Mutating a nanobody against a Streptomyces monooxygenase family protein

The target was an antibiotic biosynthesis monooxygenase family protein from Streptomyces.

Target sequence: MTDDGITLIDAWEVPEDRIDESLARWRERVGLIHTAPGFRDARLHRGLHPESRLGLVNVAHWDSVEARDEALAHPAFTASAATAAGYATVHGGWYQVAAAFRTERIDAKVDDASIRSPLGIVPLQPFGTYTGSSKRW

Starting nanobody, numbered sequentially along the chain: EVQLVESGGGLVQTGDSLRLSCAASGSIFRIVSMAWFRQAPGKQRELVARVFSSGRTNYADFAKVRFTISRDTAKQTVYLQMSSLRPEDTAVYYCAVLDNFFDYWGQGTQVTVSS

Folding the sequences together gives this model.
Amino acid sequence: MTDDGITLIDAWEVPEDRIDESLARWRERVGLIHTAPGFRDARLHRGLHPESRLGLVNVAHWDSVEARDEALAHPAFTASAATAAGYATVHGGWYQVAAAFRTERIDAKVDDASIRSPLGIVPLQPFGTYTGSSKRW
Amino acid sequence: EVQLVESGGGLVQTGDSLRLSCAASGSIFRIVSMAWFRQAPGKQRELVARVFSSGRTNYADFAKVRFTISRDTAKQTVYLQMSSLRPEDTAVYYCAVLDNFFDYWGQGTQVTVSS
């Protein structure tokens, strides 16, 4: 098991009139497991092209396949399955990173060290240091 | 489109063994778990056993000793071997594919265990 973990990619053929239902179902199901040990993140992608047969693509990152299996075995997740009916065709599997590129982002040019804050273009206040009505900045 | 077809149910005697089969169509078998549930009349559907894509299994307490779930990935088929059957095992047994989003269910196969 590498520090990069593993990637689950699930591509769904979902009827157009079921897309919104599928989004709601995904939110419910991931909500049950997103705090499980080994969960890293998940993003559900909606196809932009009306002709795409793969209307939804889920990309999730886990520490390992076993961690996901343990999360899915949780009683609440199993109980949620008993109330659902399937209408989508799924394609997918487990992946790890084989190659990658990254573009360096270049912040807006600044003329002095402050740019009004150490956080670049617009000052960002950590929540614990806000000084609105109740916190100092 | 995923279809699940159960077979192997029937009428048996207390103490008998029975093997249920569930054939799945499509490519879903490789990345999801498959499971058997059962539902007796007037009761809620309950998990019997589950096998994950990793090969890991999970059983309900009542099934741990007497039932075995297994799969044949080449045939996209999952099995439930039931031994030492008892009248309380009488139920409709459902095959299911359990996924993050979508769960698919078969139509069920009746198992009846007589005294």

All structures, and all judgments of how a mutation affected binding, were computed rather than measured.

The first variant combined D99Y and F101I in the nanobody's CDR3 and outperformed the starting design in silico. Asp99 had formed a salt bridge with target Arg68 but lay near the like-charged Asp10. Tyr99 hydrogen-bonded to both, plausibly relieving repulsion. Ile101 kept the phenylalanine's packing against target Trp12, Trp26 and Leu44 and extended it to Ser22 and Arg25. The pose also shifted, and neither mutation could be credited alone. Both were carried forward in the incumbent, the best design so far.

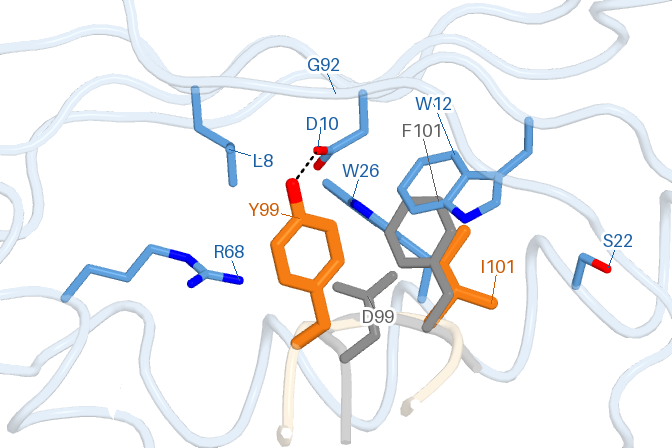
D99Y and F101I near target Asp10, Trp12, Trp26 and Arg68, with old side chains gray, new ones orange and target residues blue. Dashes in these pictures mark polar contacts in a single prediction; the description keeps to bonds found in a majority of the models.

With S53R in CDR2 and F102I in CDR3, predicted binding was reduced. Arg53 traded serine's hydrogen bonds to target Asp69 for a salt bridge with Glu66, and nanobody Ser33 also let go of Asp69. Ile102 still met target Trp12 and Tyr87 but lost Ala88. Either mutation could have been responsible.

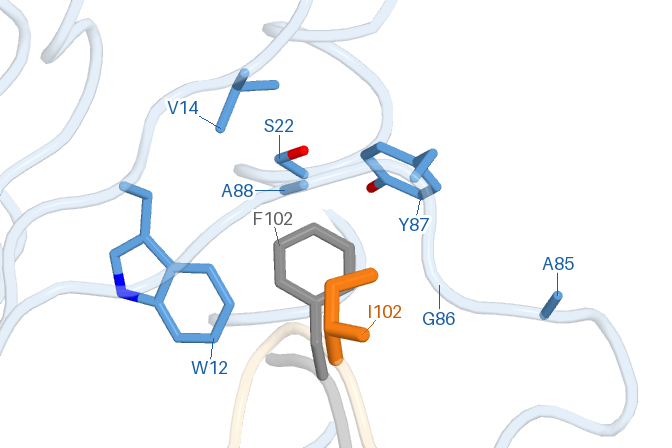
F102I beside target Trp12, Tyr87 and Ala88.

R50L, in CDR2, came out far behind the incumbent in the prediction. Arg50 had rested against target Ala73 and hydrogen-bonded to Thr78 and the Leu72 backbone. The variant could not be placed reliably, perhaps because a leucine side chain cannot make those bonds.

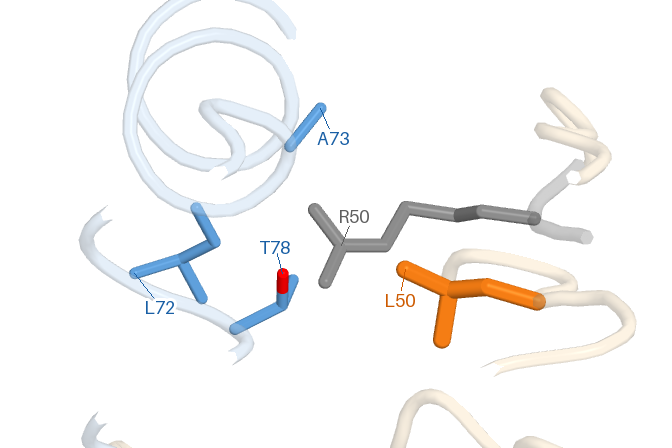
R50L with target Leu72, Ala73 and Thr78.

Pairing S27Q in CDR1 with L98Y in CDR3 was predicted to be strongly deleterious. Ser27 had no lasting contact, whereas Leu98 had nestled against target Phe77, Thr78 and Ala81. Tyrosine may have been too bulky there, but no dependable structure emerged to check this.

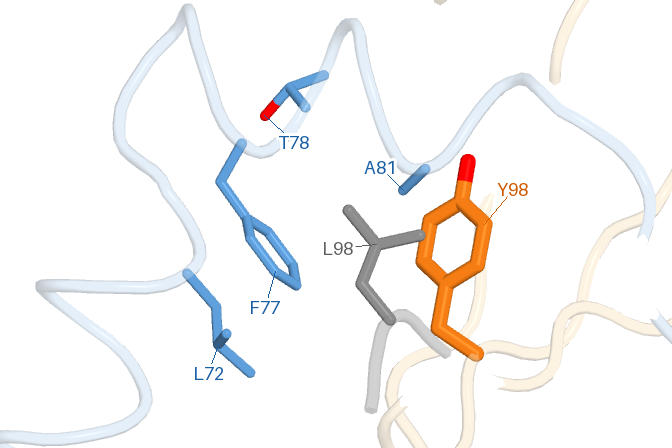
L98Y near target Phe77, Thr78 and Ala81.

A variant carrying I31V in CDR1 and I101Y in CDR3 underperformed in silico. Residue 31 moved from target Trp94 to Gly93, while Tyr101 gained hydrogen bonds to target Asp10 and Trp12. The pose shifted, and the bonds from nanobody Ser33 to target Asp69 disappeared. The new polar contacts apparently did not repay the rearrangement.

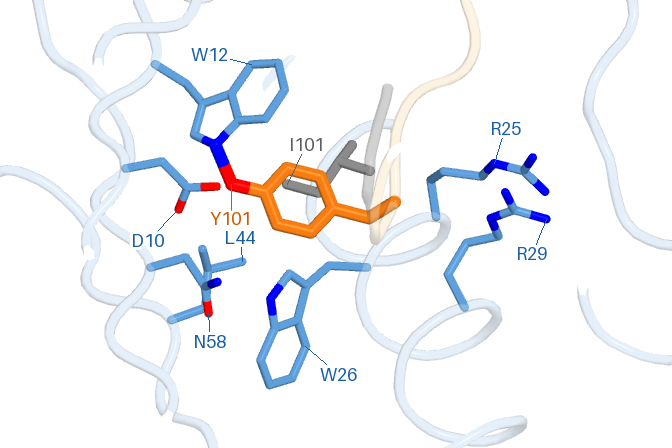
I101Y among target Asp10, Trp12, Trp26 and Arg29.

Together, F52N in CDR2 and F102L in CDR3 greatly reduced predicted binding. Phe52 had lain across target Asp69, Glu70 and Ala73 on a helix, and Phe102 against target Trp12, Tyr87 and Ala88. The modelled complex was too uncertain to show which contacts had suffered.

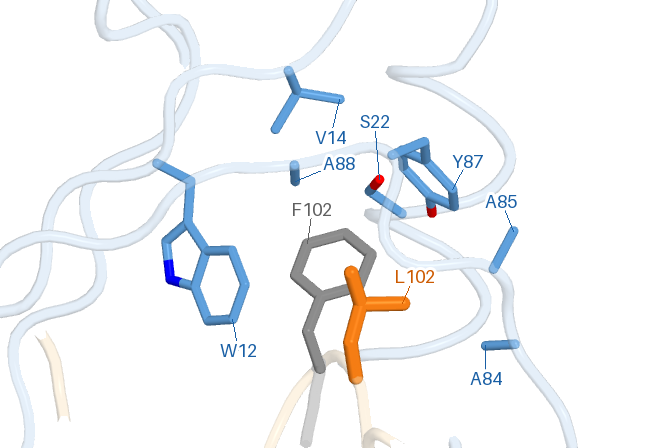
F102L near target Trp12, Tyr87 and Ala88.

The single mutation L98A fell far behind in the prediction. No trustworthy pose was found, but alanine was probably too short to cover the surface of target Phe77, Thr78 and Ala81 as leucine had.

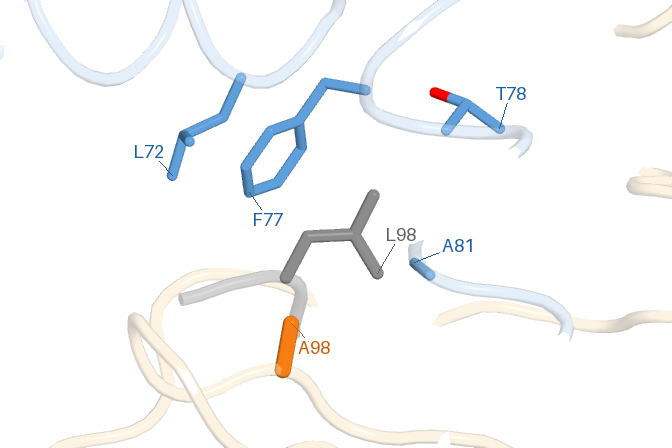
L98A facing target Phe77, Thr78 and Ala81.

The CDR3 variant with L98D and N100Q was predicted to bind much more weakly. Asp98 gained a salt bridge to target Arg29 but lost Thr78 and Ala81. Gln100 hydrogen-bonded to target Asn58, giving up asparagine's contacts with Asp10 and Trp12. Alongside the tyrosine and alanine variants, this suggested that position 98 needed a medium-sized hydrophobic side chain.

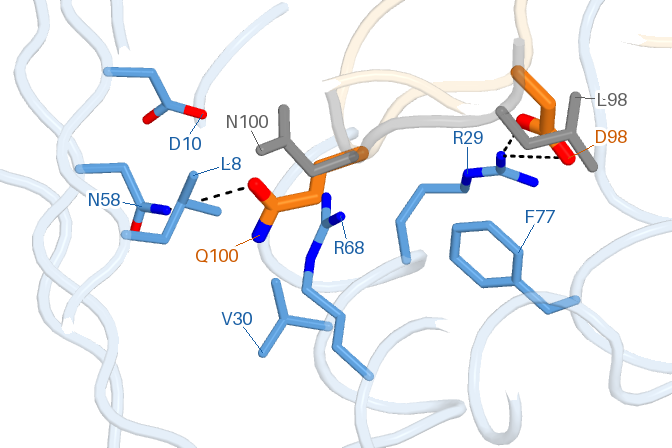
L98D and N100Q with target Asp10, Arg29, Asn58 and Phe77.

F102L on its own was predicted to be beneficial and joined the incumbent. Leucine preserved the packing against target Trp12, Tyr87 and Ala88 and added Gly86, so it may have fitted this loop better than the rigid ring. The result also pointed to F52N as the likely liability in the earlier pair.

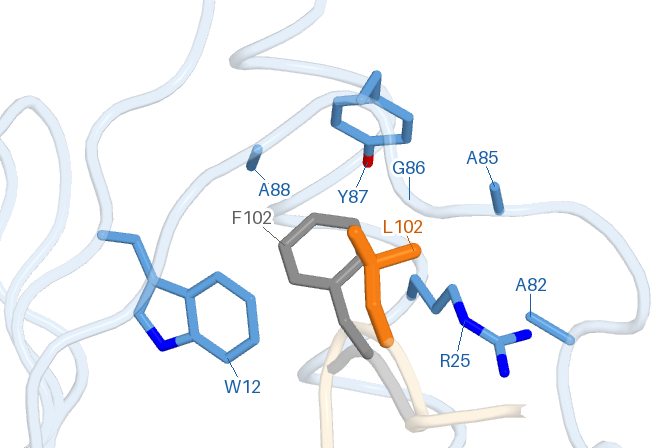
F102L with target Trp12, Gly86, Tyr87 and Ala88.

S53K underperformed the new incumbent by a wide margin in silico. Lys53 kept a backbone hydrogen bond to target Asp69 but lost the one from serine's side chain, and nanobody Ser33 lost its bonds to that aspartate too. Although this helix is acidic, a short hydroxyl seemed to suit it better than a long, positively charged side chain.

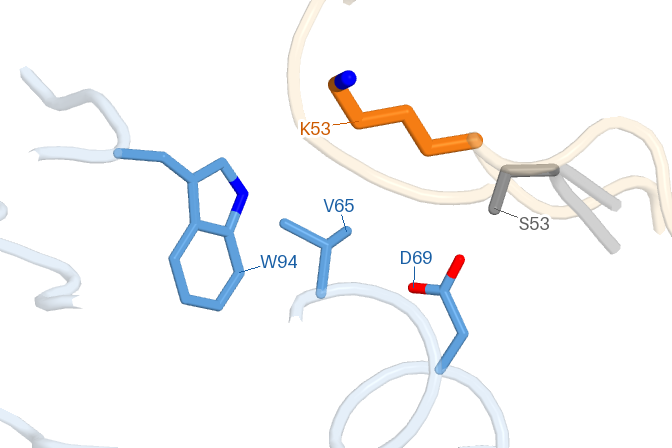
S53K near target Val65, Asp69 and Trp94.

When R50L was tried on the updated incumbent, predicted binding was sharply reduced. Leu50 still touched target Ala73, but the hydrogen bond to Thr78 was gone, supporting the inference that arginine's polar tip mattered.

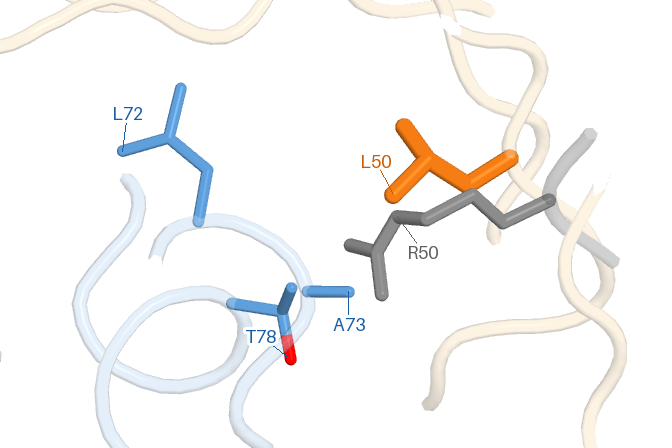
R50L beside target Leu72, Ala73 and Thr78.

F52R was predicted to be highly deleterious. It removed the flat ring that had covered target Asp69, Glu70 and Ala73. With the variant's placement unresolved, lost packing was only a plausible explanation.

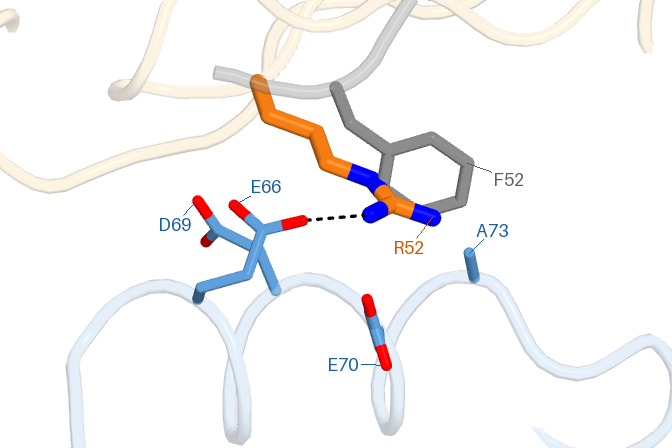
F52R near target Glu66, Asp69, Glu70 and Ala73.

Combining F52R with S53Y came out behind the incumbent in the prediction, though by less than F52R alone. Arg52 formed a salt bridge with target Glu70 but lost Ala73, while Tyr53 gave up the hydrogen bonds to target Asp69 and only grazed Val65. These contacts did not explain why the pair was less costly.

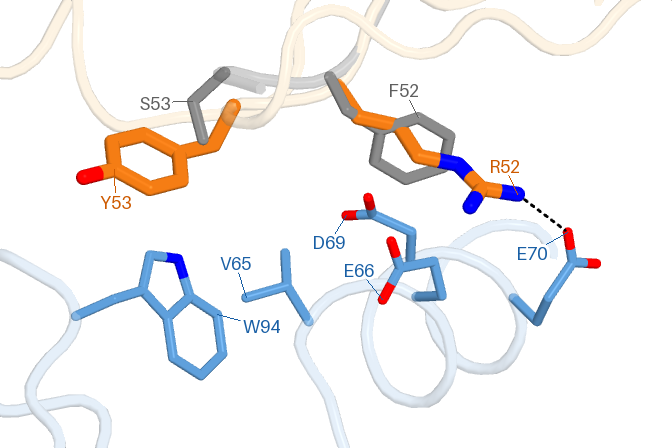
F52R and S53Y near target Val65, Asp69 and Glu70, with the old binder laid onto the new pose.

The variant with S33N in CDR1 and N100Y in CDR3 was predicted to bind more tightly and became the incumbent. Asn33 leaned against target Asp69 and hydrogen-bonded to its backbone, replacing serine's bonds to that residue. Tyr100 lost the hydrogen bond to target Asp10 but kept the backbone bond to Arg29 and reached Leu8, Val30 and Leu72. Nanobody Ile28 and Ile31 gained contacts as well. Covering the hydrophobic patch with a ring may have helped, although neither mutation was tested alone.

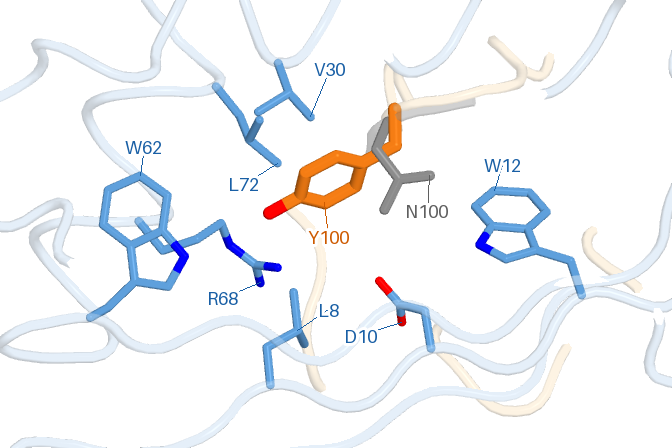
N100Y among target Leu8, Asp10, Val30 and Leu72.

I101L with D103I, both in CDR3, underperformed badly in silico. Ile101 had sat against target Trp12, Ser22 and Trp26, and Asp103 had formed salt bridges with target Arg25 and Arg29. Removing that charge was a likely cause, but the variant had no reliable pose and I101L may have contributed.

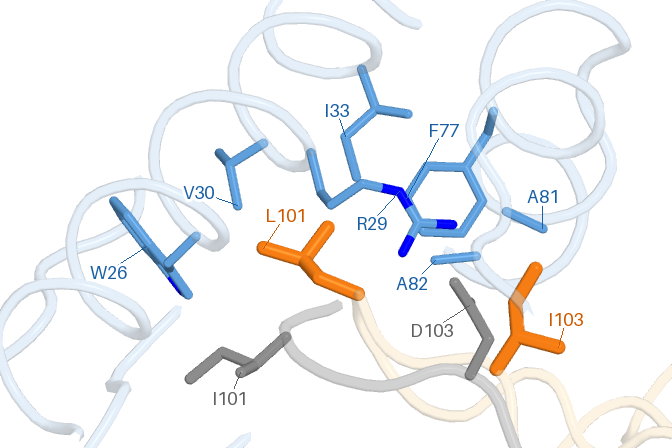
I101L and D103I near target Trp26, Arg29 and Ala81, with the variant laid onto the earlier design's pose.

L102P left predicted binding much reduced. Proline stayed against target Tyr87 and Ala88 but lost Trp12 and Gly86. Its compact ring probably lacked leucine's reach and may have constrained the CDR3 backbone.

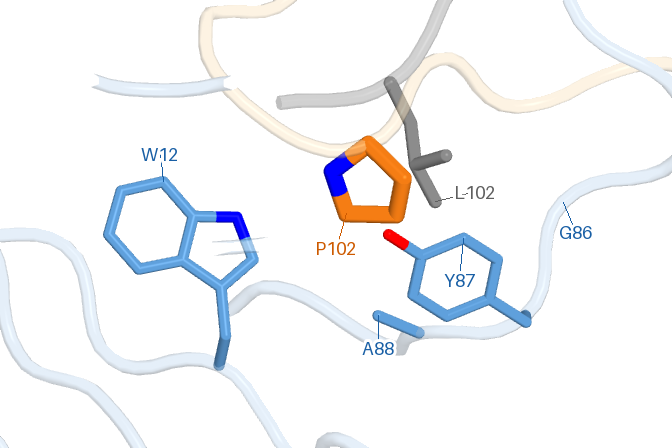
L102P beside target Trp12, Gly86, Tyr87 and Ala88.

The best design overall carried S33N, D99Y, N100Y, F101I and F102L. It came out far ahead of the starting nanobody in the prediction, with a confidently modelled interface.

Final sequence: EVQLVESGGGLVQTGDSLRLSCAASGSIFRIVNMAWFRQAPGKQRELVARVFSSGRTNYADFAKVRFTISRDTAKQTVYLQMSSLRPEDTAVYYCAVLYYILDYWGQGTQVTVSS

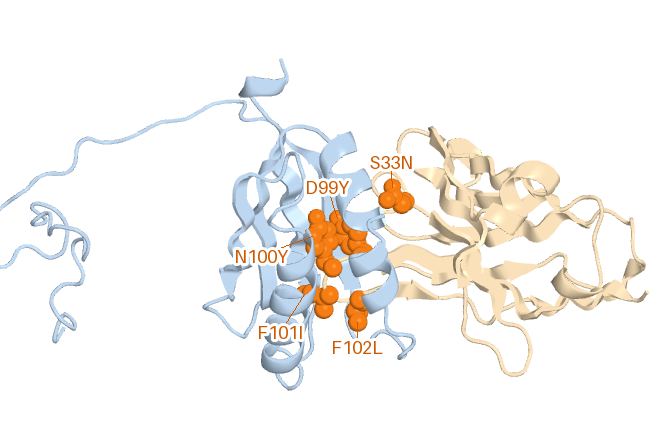
The final complex, with the target pale blue, the binder pale orange and side chains that differ from the start as orange spheres.

Against this target, the predictions favored a largely hydrophobic CDR3 with well-placed polar groups. Leu98 fitted the target helix at Thr78 and Ala81, Tyr99 hydrogen-bonded to target Asp10 and Arg68, and Tyr100 covered target Leu8, Val30 and Leu72. The aliphatic Ile101 and Leu102 packed around target Trp12, while the acidic Asp103 paired with target Arg25 and Arg29. Of the retained mutations, only F102L was assessed alone.

Along the target's acidic helix and beyond it, the predictions favored small hydrogen-bonding side chains at nanobody positions 33 and 53, an aromatic ring at 52, and Arg50 reaching target Thr78. They argued against adding positive charge at 52 or 53 merely because acids lay nearby, replacing Leu98 with a smaller, bulkier or charged residue, putting proline at 102, or exchanging Arg50, and probably Asp103, for a hydrophobic residue.